# Antibody mutations against a TerB family protein

The target is a TerB family tellurite resistance protein from Flavobacteriaceae.

Target sequence: MENTALNTTLFENLGKVFYAIANADRNLHENEIARLKAEIEKYWKPIFAEAPYSMAYYIWHAFERCRSNKLAADKAFEEFALYFEQEPGPFTAEIRQLILDTANAIAAAYADKNKSELILLAKLQLLLK

Starting antibody Fv, numbered sequentially along each chain: VH: QVQLVQSGAEVKKPGASVKVSCKASGYSYFINLIHWVRQAPGQGLEWIGKINLESGKAHFNQKFEDRATLTVDRSTSTVYMELSSLRSEDTAVYYCAKQSLSSLGYWGQGTTVTVSS VL: DIQMTQSPSSLSASVGDRVTITCRTSGNVDIYLAWYQQKPGKAPKLLIYNVKRLRDAVPSRFSGSGSGTDYTLTISSLQPEDFATYYCQHSGELPWTFGGGTKVEIK

This is the structural model for those sequences.
């Protein structure tokens, strides 16, 4: 019961960090959005298939809010980092690895990873370590 | 800190039923799916089914669907697996396990069920 | 149901040996493949999930690989505590099924 309610805040914060990676160079490409969609469908959705809510809805809602507000990538990253530090319980080793895998997949979806993406990926790895 | 503690060993006669409990503690806030897997002596692992601790919704391996029942007592975070119409080939160690991502990350200690006449 | 065929069913090896265990599936299980270690009288222990990801605290001498219908568990330098039975398992659809197991014995 309590665990179901706590999961939606996690998914909103996942939307923020994935937005930060996709928008690291201030150029949000459809290939990165398409890759995030594929990662959610393949790796995330089966984990939460029996939840009474759509995890994808909360990820995309937060992602789209960040995009429509033109939130800076480093600000979105900082909001995720604050949540991680305040609420470390959700972030099991397996979840932390899946976040890193998803972020790397997004960054690789359009051309080679650029400097801005590599910096944020390195910061993410250090944060989740 | 997830722990699964199962009820003790059972000896049953053919045709009887057995009910094994699995108490979850150190409860994760993520998906609370408890699976049941059995292992006959000297044999491999066989998936019986799973149950959602929050909703009580269960899914079964078709092989067991007519004889297996999974229930949950949410107040104690305890799952029960009942297997009816027992036969000698149901002799096995029965494990409960908690799902972690798409795998079984946490396991109970096992409950030996012996079916003999 | 997806059938899981492990090979070999048993093997004998010495400490320090490289051990390779294979798992073939009757249908594509994509990334939904895990490996478990089980010692006598104990519950199975998850080693590897999503084909190649090591569970926390699992030694780096364990590795997983494969795709589609062919998957491999490798122990690069066998240690005394690695003598056990290993099972592959898919979670790509219901029912979940396990391989028949591979018993790794001391030579």
């Amino acid at each position: 019961m309590e665990n179901t309610a706590l999961n939606t805040t996690l998914f909103e914060n996942l939307g923020k960090v994935f937005y930060a990676i996709a928008n690291a160079d201030r150029n949000l490409h459809e290939n990165e959005i398409a890759r995030l969609k594929a990662e959610i469908e393949k790796y995330w959705k089966p984990i939460f298939a029996e939840a009474p809510y759509s995890m994808a809805y909360y990820i995309w809602h937060a992602f789209e809010r960040c995009r429509s507000n033109k939130l800076a990538a480093d600000k979105a990253f900082e909001e995720f980092a604050l949540y991680f530090e305040q609420e470390p319980g959700p972030f099991t080793a397996e979840i932390r690895q899946l976040i890193l895998d998803t972020a790397n997949a997004i960054a690789a979806a359009y051309a080679d990873k650029n400097k801005s993406e590599l910096i944020l990926l390195a910061k993410l790895q250090l944060l989740l370590k | 800190q997830v722990q699964l503690v199962q009820s003790g060993a059972e000896v049953k006669k053919p045709g009887a039923s057995v009910k094994v409990s699995c108490k979850a503690s150190g409860y994760s806030y993520f998906i609370n799916l408890i699976h049941w897997v059995r292992q006959a002596p000297g044999q491999g692992l066989e998936w019986i089914g799973k149950i959602n601790l929050e909703s009580g919704k269960a899914h079964f391996n078709q092989k067991f669907e007519d004889r297996a029942t999974l229930t949950v007592d949410r107040s104690t975070s305890t799952v029960y697996m009942e297997l009816s119409s027992l036969r000698s080939e149901d002799t096995a160690v029965y494990y409960c396990a908690k799902q972690s991502l798409s795998s079984l990350g946490y396991w109970g200690q096992g409950t030996t069920v012996t079916v003999s006449s | 149901d997806i059938q899981m065929t492990q090979s070999p069913s048993s093997l004998s090896a010495s400490v320090g040996d490289r051990v390779t265990i294979t798992c073939r599936t009757s249908g594509n299980v994509d990334i939904y493949l895990a490996w478990y270690q089980q010692k006598p009288g104990k519950a199975p222990k998850l080693l590897i999930y999503n084909v190649k990801r090591l569970r926390d605290a699992v030694p780096s001498r364990f590795s997983g690989s494969g795709s589609g219908t062919d998957y491999t568990l490798t122990i690069s330098s066998l240690q005394p505590e690695d003598f056990a039975t290993y099972y592959c398992q898919h979670s790509g659809e219901l029912p979940w099924t396990f391989g028949g197991g591979t018993k790794v014995e001391i030579k």

All structures and binding outcomes here are computed predictions, not measurements.

1. Is predicted binding worse or better with heavy-chain p.Tyr29Arg? Worse. In CDR-H1, the tyrosine rests against target loop residues Gly89 and Pro90, whereas the arginine variant cannot be placed reliably. A flexible, charged side chain may suit that nonpolar patch poorly. The starting design stays.

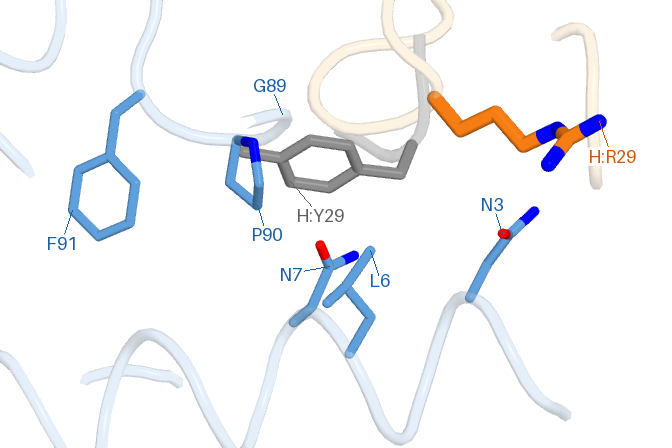
Heavy-chain p.Tyr29Arg near target Gly89 and Pro90, with the old side chain gray, the new one orange and target residues blue. The close-ups each come from a single predicted structure, whose polar contacts are dashed; the text goes by what most predictions agree on, which may be fewer bonds.

2. Do heavy-chain p.Phe30Pro and p.Leu33Asn with light-chain p.Tyr49His reduce affinity? No, predicted affinity increases. Heavy-chain Pro30 keeps the phenylalanine's hydrophobic contacts with target Leu10, Phe48, Pro90 and Ile95, and its backbone hydrogen-bonds to target Asn7. Heavy-chain Asn33 replaces nonpolar contact with a hydrogen bond to target Glu50, plausibly a better match for a carboxylate, although heavy-chain Asn52 loses its own bond there. In the light-chain framework, His49 only grazes target Glu94, where the tyrosine lay. All three mutations carry forward, their separate effects unresolved.

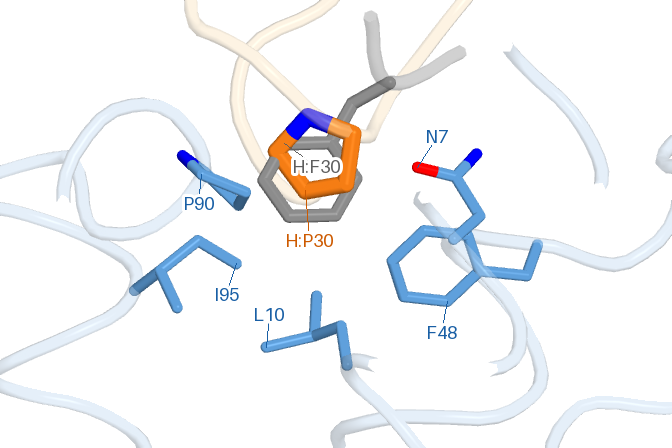
Heavy-chain p.Phe30Pro among target Asn7, Leu10, Phe48, Pro90 and Ile95.

3. Does heavy-chain p.Ser100Lys with light-chain p.Asn50Phe and p.Arg55Asn raise, lower or preserve binding? It preserves predicted binding. The larger lysine in CDR-H3 and phenylalanine in CDR-L2 make fuller contact with target Glu94 and Tyr43, respectively, but the salt bridge from light-chain Arg55 to target Glu94 disappears. Gains and losses may cancel, and the mutations are not kept.

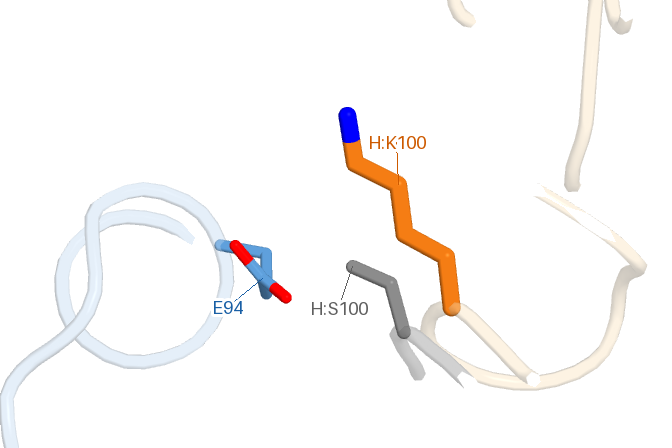
Heavy-chain p.Ser100Lys beside target Glu94.

4. Do heavy-chain p.Ser28Tyr and p.Glu54Phe with light-chain p.Asp30Tyr leave binding unchanged? No, predicted binding falls far below that of the best design so far. Beforehand, heavy-chain Ser28 skims the target loop around Pro90, heavy-chain Glu54 touches target Pro52, and light-chain Asp30 forms a salt bridge with target Lys42. No dependable pose emerges, so crowding by three new rings and loss of the charge pair are only possible causes.

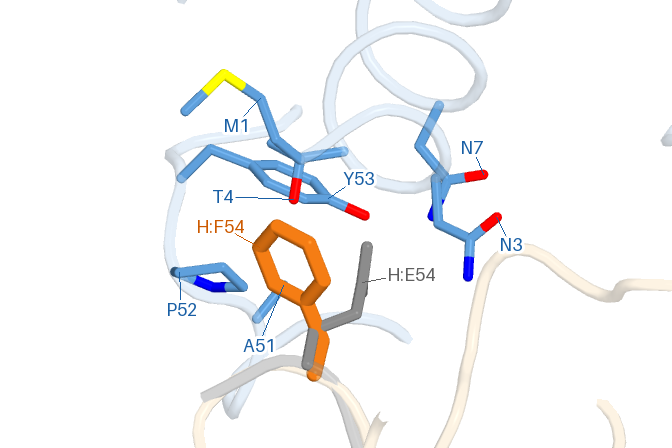
Heavy-chain p.Glu54Phe, overlaid on the earlier design's pose, near target Thr4 and Pro52.

5. If we introduce light-chain p.His49Tyr, should we expect the binder to improve? Yes, improvement is expected. The restored framework tyrosine lies against target Glu94, probably because it reaches farther than histidine. Heavy-chain Tyr27 also gains contact with target Gly89 and Pro90, and heavy-chain Leu101 with target Ile95. The reversal is kept, and it suggests that the gain in trial 2 comes from the heavy-chain mutations.

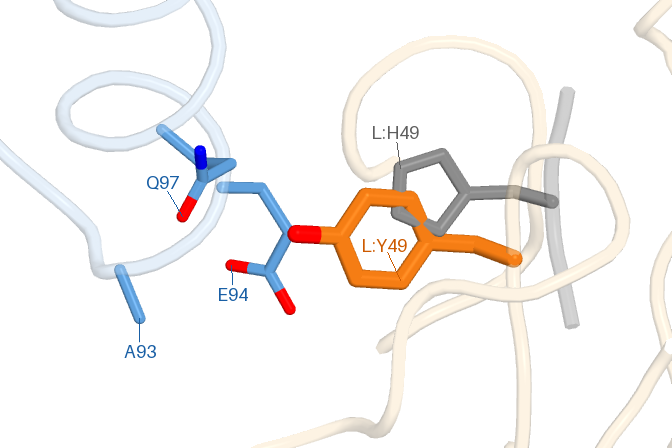
Light-chain p.His49Tyr beside target Ala93, Glu94 and Gln97.

6. Is modelled binding worse or better with heavy-chain p.Pro30Phe, p.Asn33Gly and p.Ser55Arg? Far worse. In the best design so far, the proline sits on the hydrophobic patch around target Phe48, while the asparagine and serine hydrogen-bond to the side chain and backbone of target Glu50. Losing those bonds could explain the decline, but the variant's contacts are too uncertain to tell.

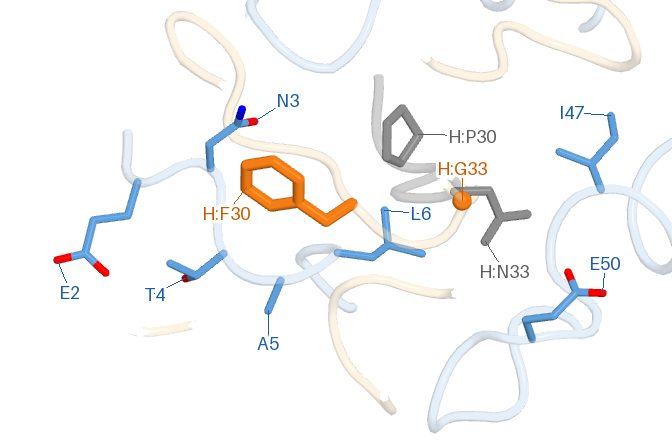
Heavy-chain p.Pro30Phe and p.Asn33Gly, overlaid on the earlier design's pose, with target Asn3, Ile47 and Glu50.

7. Do heavy-chain p.Glu54Asp and p.Ser100Gly with light-chain p.Arg53Tyr reduce affinity? Yes, computed affinity decreases. Both heavy-chain positions keep their modest contacts. In CDR-L2, the tyrosine still meets target Gln97 but gives up the arginine's salt bridge to target Asp101, and light-chain Arg55 loses its bridge to target Glu94. Losing both charge pairs on one helix may be the cost, though no single mutation can be blamed.

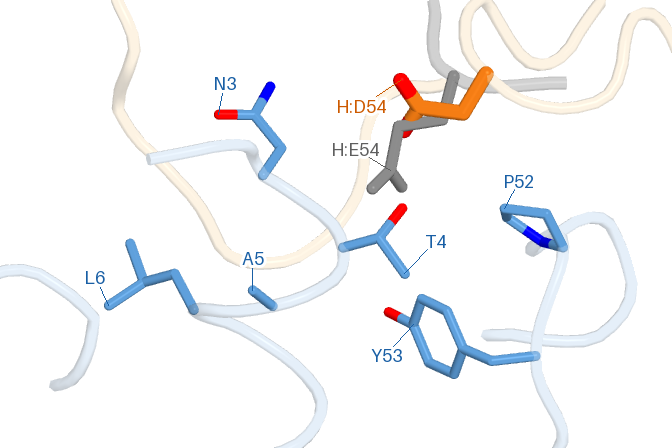
Heavy-chain p.Glu54Asp near target Thr4, Pro52 and Tyr53.

8. Do heavy-chain p.Ile31Val, p.Asn33Ile and p.Asn52Asp leave binding unchanged? No, predicted binding goes down sharply. The valine retains contact with target Ile47 and Phe48. However, the new isoleucine cannot hydrogen-bond to target Glu50, the aspartate puts a like charge beside it, and heavy-chain Ser55 loses its bond to that residue's backbone. A poorer setting for this glutamate is the likely explanation.

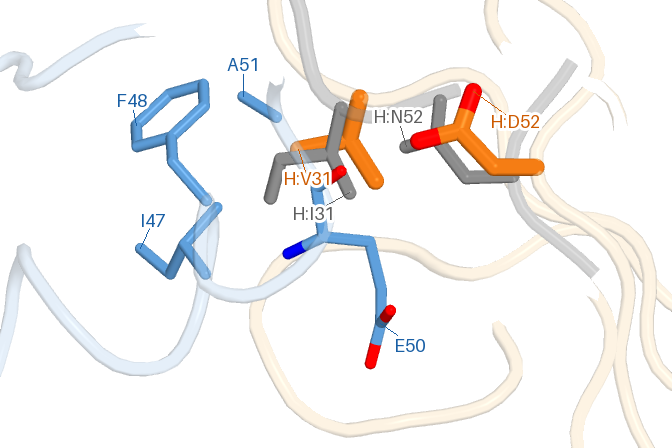
Heavy-chain p.Ile31Val and p.Asn52Asp with target Ile47, Phe48 and Glu50.

9. Does heavy-chain p.Lys57Tyr with light-chain p.Asp30Gln and p.Arg53Thr raise, lower or preserve binding? It greatly lowers predicted binding. Each original side chain meets an opposite charge: the lysine touches target Glu50, the aspartate pairs with target Lys42, and the arginine pairs with target Asp101. Neutralizing all three plausibly weakens attraction, although there is no trustworthy pose to confirm it.

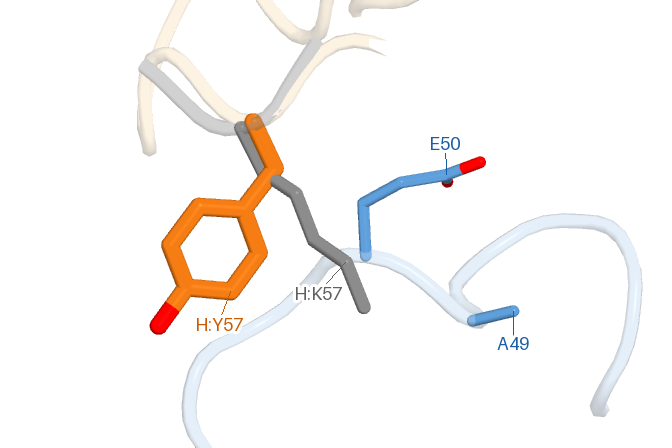
Heavy-chain p.Lys57Tyr near target Ala49 and Glu50.

10. If we introduce heavy-chain p.Glu54Tyr, should we expect improvement? No, expect a large decline. This CDR-H2 side chain leaves target Pro52 for target Asn3, while heavy-chain Tyr27, Pro30 and Asn52 lose contact with target Pro90, Ile95 and Glu50, respectively. The bulky ring appears to disturb how two binder loops sit. The design from trial 5 remains the best design so far.

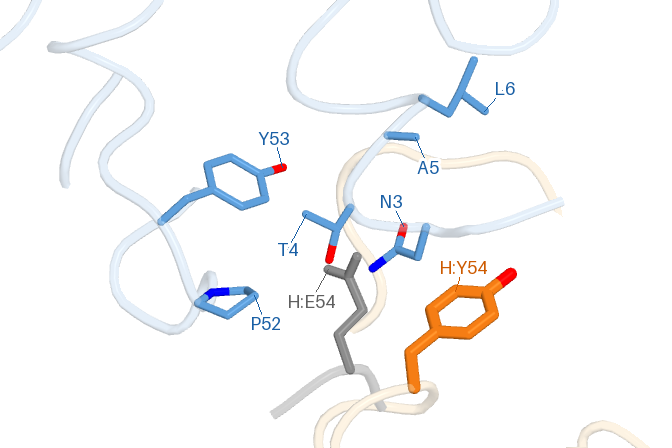
Heavy-chain p.Glu54Tyr near target Asn3, Thr4 and Pro52.

11. Is predicted binding worse or better with heavy-chain p.Ser28Lys and p.Tyr29Thr plus light-chain p.Arg53Tyr? Better. Heavy-chain Lys28 brushes the target's N-terminal region, giving up the serine's hydrogen bond to target Asn3, and the smaller heavy-chain Thr29 maintains contact with target Thr92. Light-chain Tyr53 stays against target Gln97 and, unlike in trial 7, replaces the salt bridge to target Asp101 with a hydrogen bond. These contacts do not readily explain the gain. All three mutations carry forward.

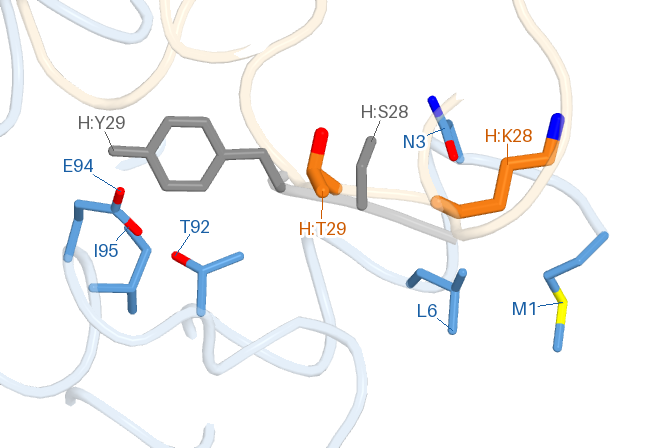
Heavy-chain p.Tyr29Thr and p.Ser28Lys with target Met1, Asn3, Leu6 and Thr92.

12. Do heavy-chain p.Tyr27Phe, p.Thr29Ile and p.Leu101Ser reduce affinity? Yes, modelled affinity drops steeply. Beforehand, the tyrosine hydrogen-bonds to the backbone of target Gly89, the threonine touches target Thr92, and the CDR-H3 leucine nestles among target Ile47, Glu94 and Ile95. Phenylalanine lacks the hydroxyl, and serine lacks leucine's hydrophobic bulk. Either loss may matter, but the variant's placement is uncertain.

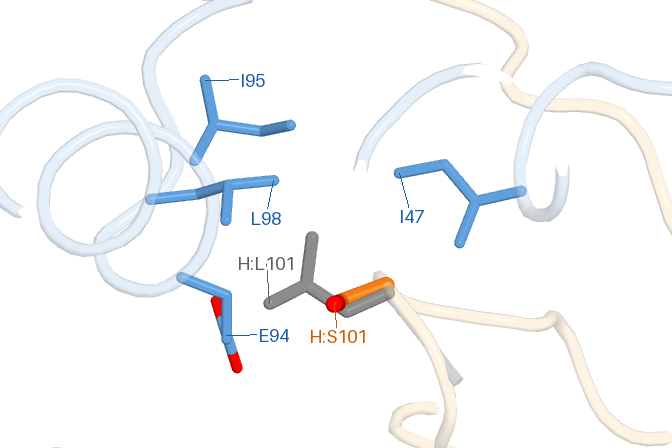
Heavy-chain p.Leu101Ser, overlaid on the earlier design's pose, among target Ile47, Glu94, Ile95 and Leu98.

13. Do heavy-chain p.Tyr27Trp and p.Asn52Thr with light-chain p.Tyr53Ala raise, lower or preserve binding? They lower predicted binding substantially. The tryptophan loses the bond to target Gly89 and scarcely reaches target Asn3. The threonine no longer holds target Glu50, and heavy-chain Asn33 loses its hydrogen bond there too. Alanine seems too short to reach target Gln97 and Asp101. Loosening three sites together probably accounts for the decline.

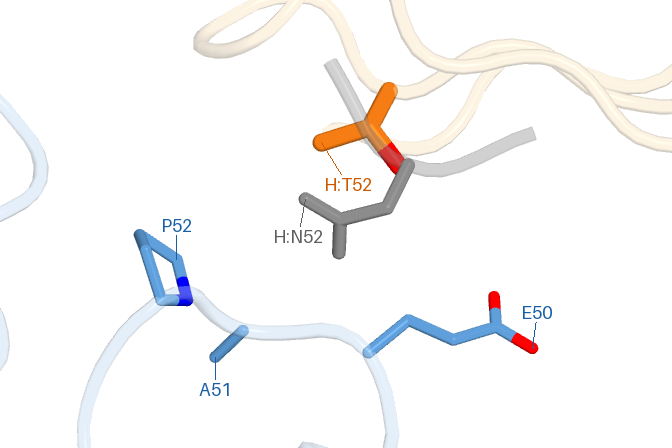
Heavy-chain p.Asn52Thr near target Glu50, Ala51 and Pro52.

14. Does heavy-chain p.Ser55Arg leave binding unchanged? No, computed binding goes far down. The CDR-H2 serine touches target Pro52 and hydrogen-bonds to the backbone of target Glu50. Arginine lies across target Ala51 and Pro52 without that bond, and heavy-chain Lys57 loses contact with target Glu50. A small hydrogen-bonding group apparently suits this spot better than extra positive charge, and the mutation is dropped.

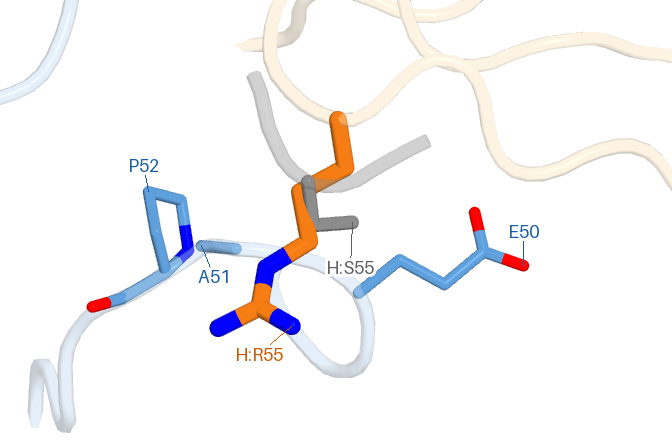
Heavy-chain p.Ser55Arg beside target Glu50, Ala51 and Pro52.

The best design overall comes from trial 11, carrying heavy-chain p.Ser28Lys, p.Tyr29Thr, p.Phe30Pro and p.Leu33Asn with light-chain p.Arg53Tyr. It is predicted to bind far better than the starting design, with a confidently modelled interface.

Final sequence: VH: QVQLVQSGAEVKKPGASVKVSCKASGYKTPINNIHWVRQAPGQGLEWIGKINLESGKAHFNQKFEDRATLTVDRSTSTVYMELSSLRSEDTAVYYCAKQSLSSLGYWGQGTTVTVSS VL: DIQMTQSPSSLSASVGDRVTITCRTSGNVDIYLAWYQQKPGKAPKLLIYNVKYLRDAVPSRFSGSGSGTDYTLTISSLQPEDFATYYCQHSGELPWTFGGGTKVEIK

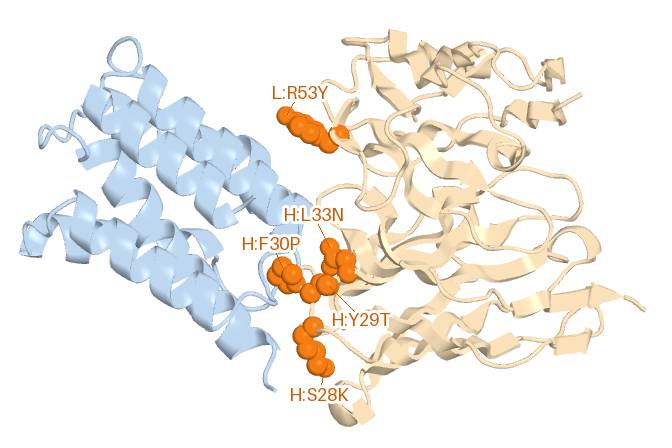
The final complex, with the target pale blue, the binder pale orange and side chains that differ from the start as orange spheres.

The predictions favor a binder that surrounds target Glu50 with hydrogen-bond donors and positive charge, here heavy-chain Asn33, Lys50, Asn52, Ser55, Lys57 and His59. They also favor nonpolar side chains, such as heavy-chain Pro30, Ile31 and Leu101, over target Ile47, Phe48, Pro90 and Ile95, with heavy-chain Tyr27 bonding to the target backbone nearby. On the light chain, Asp30 and Arg55 supply opposite charges for target Lys42 and Glu94, while position 53 offers a hydrogen-bond donor long enough to reach target Asp101.

Single mutations give the clearest guidance: the predictions prefer tyrosine to histidine at light-chain position 49, and disfavor arginine at heavy-chain positions 29 and 55 and tyrosine in place of heavy-chain Glu54. Less certainly, since the evidence comes from combined mutations, they argue against placing an acid beside target Glu50, shrinking heavy-chain Leu101 to a polar residue, or removing several charge pairs at once.